The target was DNA protection during starvation protein 2 from Gemella, or possibly one domain of it, and the binder was a nanobody. The site lay on a helical surface of the target that mixed acidic and polar side chains with nonpolar ones. All structures and outcomes described here came from computation, and none was measured in an experiment.

The target sequence was: MTHKKELNKLVANLTVLYTKLHSFHWYVKGHSFYTLHQVFENYYNNVTETLDEAAERLLAIGGHPVSTLKGSLELATIKEATEKESTQEMVAQVLKDFELLINDLTHLMSVAEDEGDQGTSDFALGVKTELKKNVWMLKAYLA

The starting nanobody sequence was: DVQLQASGGGSVQAGGSLRLSCVASQNLEDFTRMGWYRQVPGSQRERVALIIGRAPMYAGSVEGRFTISRDNAKNSIYLQMNNLKPEDSAVYYCRARNFFVYWGQGTQVTVSS

Folding the sequences together gives this model.
Amino acid sequence: MTHKKELNKLVANLTVLYTKLHSFHWYVKGHSFYTLHQVFENYYNNVTETLDEAAERLLAIGGHPVSTLKGSLELATIKEATEKESTQEMVAQVLKDFELLINDLTHLMSVAEDEGDQGTSDFALGVKTELKKNVWMLKAYLA
Amino acid sequence: DVQLQASGGGSVQAGGSLRLSCVASQNLEDFTRMGWYRQVPGSQRERVALIIGRAPMYAGSVEGRFTISRDNAKNSIYLQMNNLKPEDSAVYYCRARNFFVYWGQGTQVTVSS
Repeated sequence: MTHKKELNKLVANLTVLYTKLHSFHWYVKGHSFYTLHQVFENYYNNVTETLDEAAERLLAIGGHPVSTLKGSLELATIKEATEKESTQEMVAQVLKDFELLINDLTHLMSVAEDEGDQGTSDFALGVKTELKKNVWMLKAYLA
Repeated sequence: DVQLQASGGGSVQAGGSLRLSCVASQNLEDFTRMGWYRQVPGSQRERVALIIGRAPMYAGSVEGRFTISRDNAKNSIYLQMNNLKPEDSAVYYCRARNFFVYWGQGTQVTVSS
């Protein structure tokens, strides 16, 4: 039960982040345009793949993934883009959002293990590991 | 440059088994996701099995029958396909991703009734 809530929160956050990364992909500008344009695209492609798996895992354990934009915004803790971010602010926000997801995934691992759902814990570890690599790269960009 | 070499396809009767292999030209730890997709002529490629980290994930149509695994020492991922059905007939592609997506060449699997 507790890890169902954490999975659904993940679904909601990834839904918001998917749209946010599209916004950043479209509006990024400056000397890092070609790099960041592609980086944000790669990120939202990863996000949608993770979103689908999280939702399907939630269904498999008898949960009900949030599937509306309104519901996702109500559940999510990641904030939408404003469309007024500078390029550096875009990267800083993605970094902060990935760190938020890493913390949430660490909690999901703990509650999934407590409830005997090793499959969900392994999934969360995989996503967390991927995000940690991305965080390292984003921190290097901002340094 | 990353190369993926898929093999192990062939013809088998329904109920049979095949094991697909995919050898990567570099360390598997360099990829964040690895998996197998399949394509029937006239359709889009569909996910069959995927590994994110240590977590295997399967399409519902193959769950319980197929097993994805990895061997980091051999830079290889595998798809063990048991209890094969005619609807499993397709060209199977391995896929790996990091920043970029890489595809292997296909290997044909044909399951006769």

Residues were numbered sequentially along each chain, not by an antibody scheme. The site comprised two stretches of the target, Val39 to Arg57 and Asp122 to Met137. The nanobody's CDR1 reached both stretches, as did CDR2, while CDR3 and part of the framework faced the first. Each variant was made from the running best, initially the starting design, and compared with it.

The first variant combined R33G in CDR1 with A55G in CDR2 and was computed to be highly unfavorable. Binder Arg33 had formed salt bridges with target Glu49 and Glu130 and hydrogen bonds with Thr50 and the backbone of Asn46, while binder Ala55 had rested against Asp122 and Phe123. With both side chains gone, the nanobody could not be placed reliably. Glycine also loosens a backbone, and the cost could not be divided between the replacements.

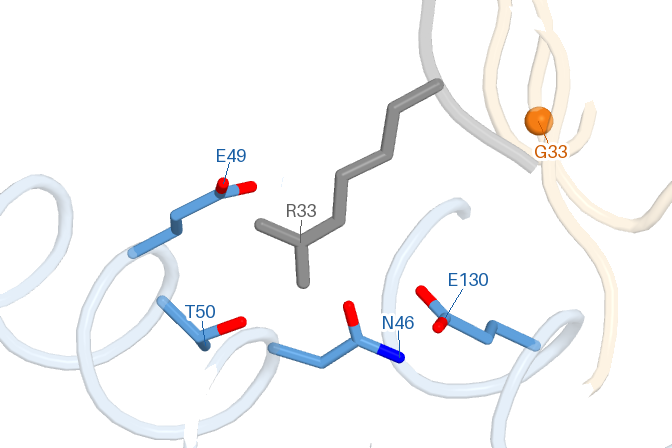
R33G is shown near target Asn46, Glu49, Thr50 and Glu130, with the old side chain in gray, the new residue in orange and target residues in blue. In every panel, a dashed line is a polar contact in that particular model; the description keeps to bonds found in a majority of the models.

I52L, in CDR2, was predicted to stabilize the complex and became the running best. Isoleucine had lain against target Gly126 and Val127, whereas leucine met Phe123 and Gly126. Binder Arg33 also adjusted its hydrogen bonding to Asn46 and gained a salt bridge with Glu53. A glycine in a helix leaves a shallow hollow, and leucine, which branches farther from the backbone than isoleucine, may have fitted it better.

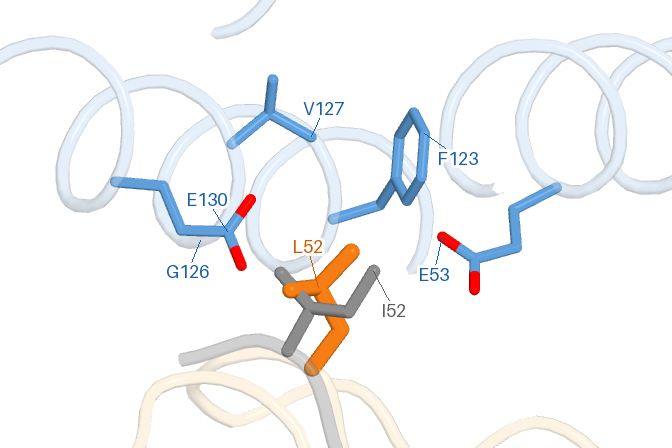
I52L is shown with target Glu53, Phe123, Gly126, Val127 and Glu130.

Also in CDR2, M57R was expected to hurt badly. Methionine had lain against target Glu53 and Phe123, and the arginine variant had no dependable binding pose. Although a nearby glutamate might seem to invite a positive charge, the position may have been better served by an uncharged chain able to lie beside an aromatic ring.

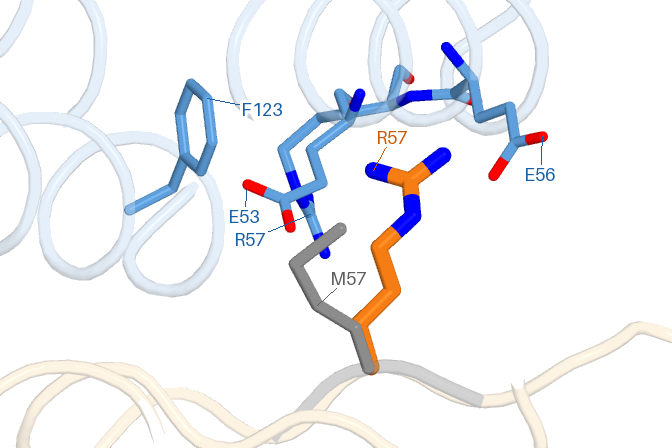
M57R is shown with the variant laid onto the earlier design's pose, near target Glu53, Glu56, Arg57 and Phe123.

The pairing of M34L in CDR1 with R95H in CDR3 was computed to be strongly favorable, and both replacements were carried forward. Position 34 made no lasting contact with the target before or after, and histidine gave up the salt bridge from binder Arg95 to target Glu49. Elsewhere, binder Tyr37 formed a hydrogen bond with Glu49 and Leu52 reached Val127, while Arg33 lost its salt bridge to Glu53 and Arg47 those to Glu53 and Glu56. These contacts did not readily explain so large a gain. Less crowding of arginines around Glu49 or better packing within the nanobody was possible, but neither replacement was tested alone.

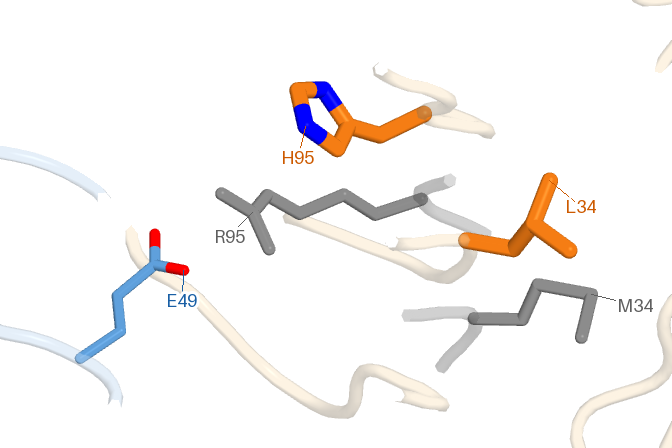
R95H and M34L are shown with target Glu49.

Together, L50I and L52F in CDR2 were predicted to destabilize the complex severely. Binder position 50 only grazed target Glu49 with either side chain. Phenylalanine kept the contacts that Leu52 now made with Gly126, Val127 and Glu130 and added Phe123, but binder Ala55 lost its own contact with Phe123. The larger ring may have displaced the loop, although L50I could have shared the blame.

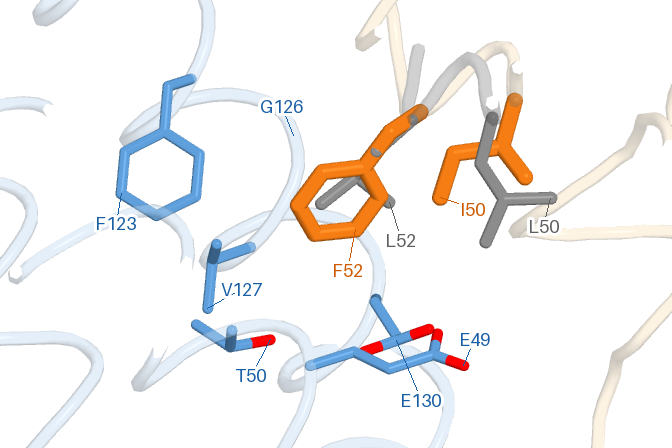
L52F and L50I are shown with target Glu49, Thr50, Phe123, Gly126, Val127 and Glu130.

A variant carrying R33F and, in CDR2, Y58R was predicted to be very harmful, and its position on the target was uncertain. Phenylalanine could not supply the salt bridges from binder Arg33 to target Glu49 and Glu130, or the hydrogen bond to Thr50. Binder Tyr58 had made no persistent contact, so R33F was the likelier cause, though it was not isolated.

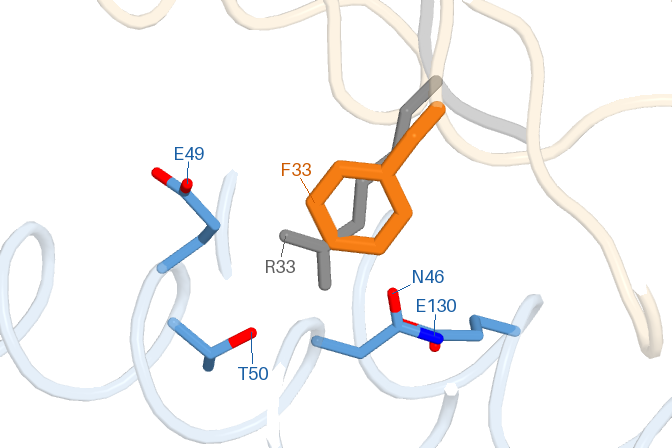
R33F is shown with target Asn46, Glu49, Thr50 and Glu130.

L28I in CDR1 and A55S in CDR2 were jointly computed to be neutral, leaving the running best unchanged. Binder position 28 stayed clear of the target, and serine touched Phe123 as alanine had. The added hydroxyl was apparently tolerated without finding a partner.

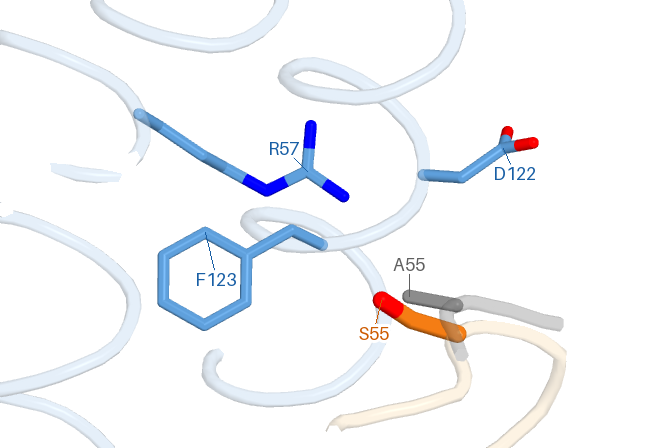
A55S is shown with target Arg57, Asp122 and Phe123.

On its own, R33N was computed to be highly unfavorable, and no reliable pose was found. Asparagine can form hydrogen bonds, but it is short and uncharged. The result suggested that polarity alone could not replace an arginine that linked target Glu49 and Glu130 across the two stretches of the site.

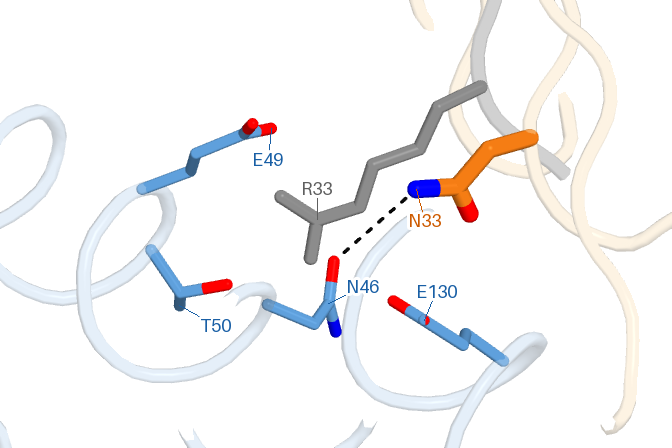
R33N is shown with target Asn46, Glu49, Thr50 and Glu130.

Combining R33W with M57R was expected to hurt greatly. Tryptophan offered bulk and a hydrogen-bond donor but no charge for target Glu49 and Glu130, and binder Met57 no longer supplied its uncharged contact with Glu53. The complex had no well-defined arrangement. Since M57R had already been damaging alone, this variant said little about tryptophan itself.

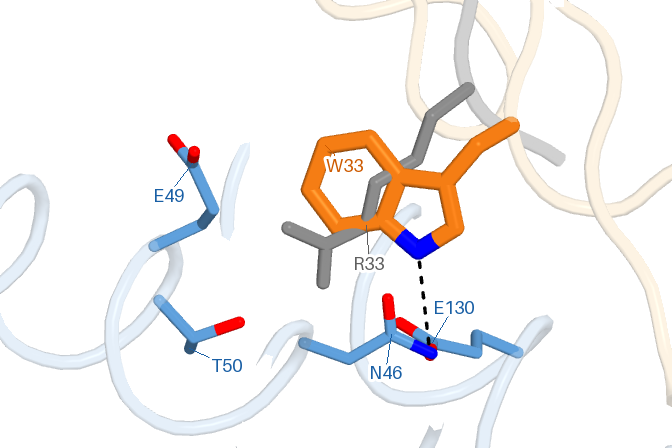
R33W is shown with target Asn46, Glu49, Thr50 and Glu130.

When M57R was joined by R97N in CDR3, the variant was predicted to destabilize the complex markedly. This time a pose was obtained, with binder Arg57 forming a salt bridge to target Glu53. Binder Asn97 kept the hydrogen bond to Asn46 and added one to Asn42, but lost arginine's salt bridge to Glu49. Despite further new contacts, including binder Arg47 with Glu49, Leu52 separated from Val127 and Ala55 from Phe123. The polar gains apparently did not compensate for these losses, and the separate effect of R97N remained unknown.

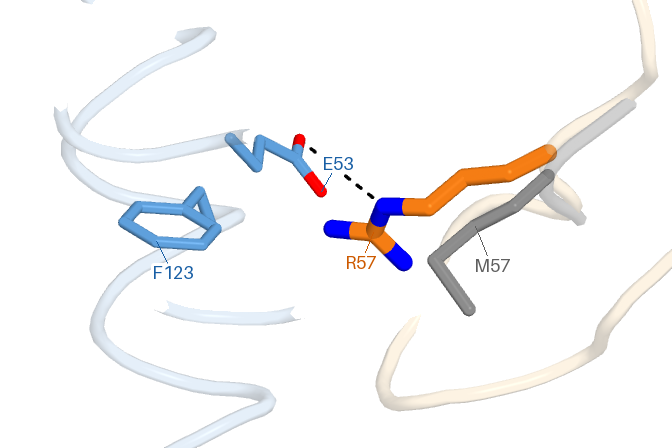
M57R is shown with the old binder laid onto the new pose, near target Glu53 and Phe123.

L52Q was predicted to be very harmful. Glutamine still lay against target Gly126 and Val127, but it lost leucine's contact with Glu130, and binder Ala55 came away from Phe123. A polar amide pressed onto a nonpolar patch sheds water without gaining hydrogen bonds in return, which probably contributed to the penalty.

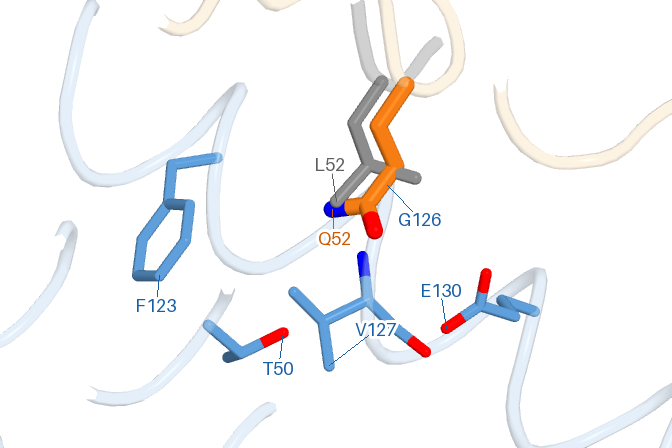
L52Q is shown with target Thr50, Phe123, Gly126, Val127 and Glu130.

The replacement L50W was computed to be strongly unfavorable. Where leucine had only brushed target Glu49, tryptophan lay against Glu53 and hydrogen-bonded to it. New salt bridges joined binder Arg33 to Glu53 and Arg47 to Glu49, but Arg33 lost its close fit against Asn46, and Tyr37 its hydrogen bond to Glu49. The bulky ring seemed to have rearranged a polar network that had been better as it was.

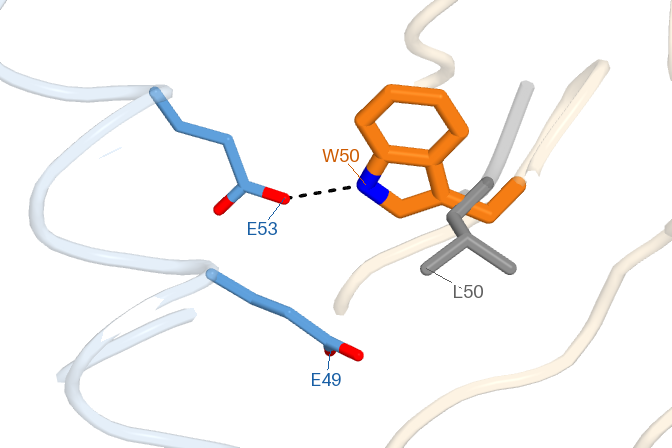
L50W is shown with target Glu49 and Glu53.

Y58H, together with F99L in CDR3, was predicted to be harmless, though no improvement. Histidine made only a glancing contact with target Glu56. Leucine kept the contact with Met137 and the backbone hydrogen bond to Asn42 made by binder Phe99, but no longer reached Val39. An aromatic ring thus appeared dispensable at position 99.

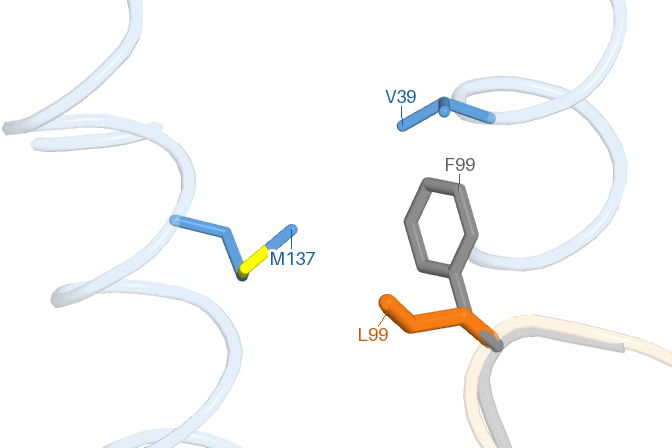
F99L is shown with target Val39 and Met137.

Y58F was expected neither to help nor to hurt. Neither ring engaged the target steadily, so the tyrosine hydroxyl probably contributed little. Binder Phe99 lost its contact with target Val39, again without evident cost.

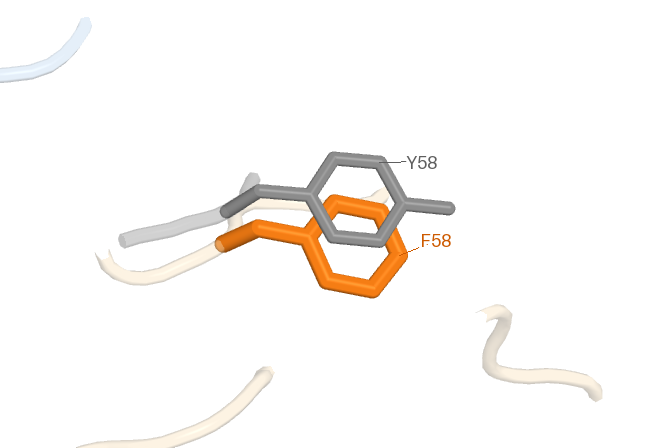
Y58F is shown, with no target residue close enough to be drawn.

With R33L and M57L together, the complex was predicted to be greatly destabilized, and the nanobody's placement became unreliable. Leucine at binder position 33 could not pair with target Glu49 or Glu130 or hydrogen-bond to Thr50. That loss may have sufficed, so whether leucine could stand in for binder Met57 against Glu53 was left open.

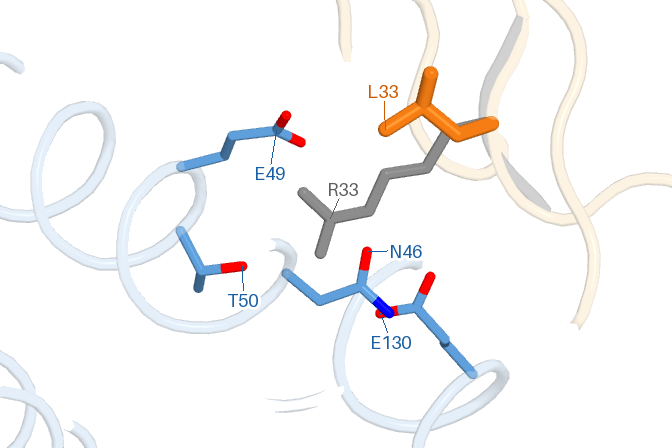
R33L is shown with the variant laid onto the earlier design's pose, near target Asn46, Glu49, Thr50 and Glu130.

A55Y was computed to make little difference and was not kept. Tyrosine retained alanine's contact with target Phe123, extended over Glu53 and Asp122, and formed hydrogen bonds with Glu53 and Arg57. The position evidently had room for a large side chain, but the added contacts brought no predicted benefit, perhaps because they replaced equally good interactions with water.

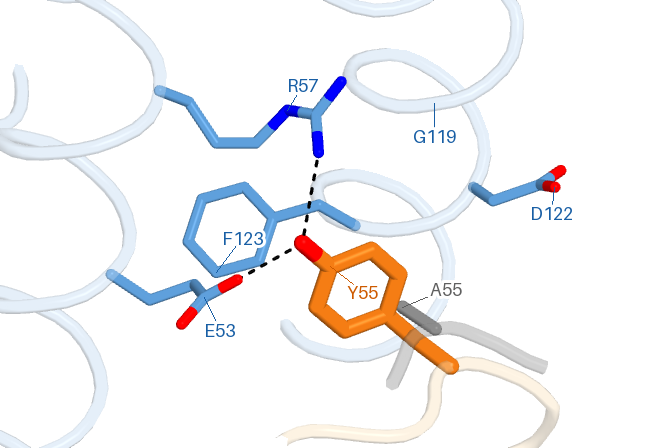
A55Y is shown with target Glu53, Arg57, Gly119, Asp122 and Phe123.

R33Y alone was expected to hurt severely, and it yielded no trustworthy pose. Tyrosine has length and a hydroxyl, but lacks the charge that had paired binder Arg33 with target Glu49 and Glu130. Taken with R33N, this pointed to positive charge on a long side chain as the likely requirement.

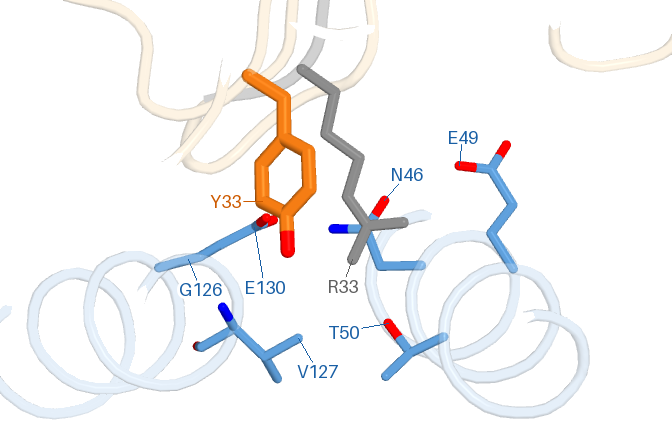
R33Y is shown with target Asn46, Glu49, Thr50, Gly126, Val127 and Glu130.

The best design overall carried M34L, I52L and R95H. It was computed to be far more favorable than the starting nanobody, and its interface was modelled with confidence.

Its sequence was: DVQLQASGGGSVQAGGSLRLSCVASQNLEDFTRLGWYRQVPGSQRERVALILGRAPMYAGSVEGRFTISRDNAKNSIYLQMNNLKPEDSAVYYCHARNFFVYWGQGTQVTVSS

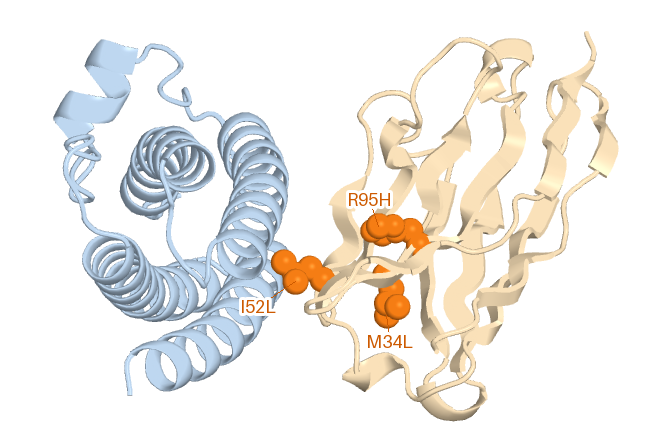
The whole final complex is shown with the target in pale blue, the binder in pale orange and the side chains that differ from the start as orange spheres.

Above all, the predictions favored arginine at binder position 33, bridging target Glu49 and Glu130 and hydrogen-bonding to Thr50. Every variant without it lost a reliable pose, although lysine was not tried. Around it, binder Thr32 hydrogen-bonded to Glu130, Tyr37 to Glu49, and Arg97 engaged Asn46 and Glu49, while Arg47 and Arg54 paired with Asp52 and Asp122. These supporting contacts were not tested individually. The predictions also favored a medium-sized nonpolar side chain at binder position 52, with leucine the best tried, over target Gly126 and Val127. They supported retaining Met57 against Glu53, and Leu34 and His95 as a pair. Binder positions 55, 58 and 99 were more permissive, with leucine serving as well as phenylalanine beside target Met137.

The changes to avoid, by these predictions, were an uncharged residue at binder position 33, tryptophan at 50, arginine at 57, and glutamine or, less certainly, phenylalanine at 52. Extra salt bridges and hydrogen bonds were no guarantee of improvement, and the favored designs preserved both the central arginine and the close nonpolar fit of CDR2.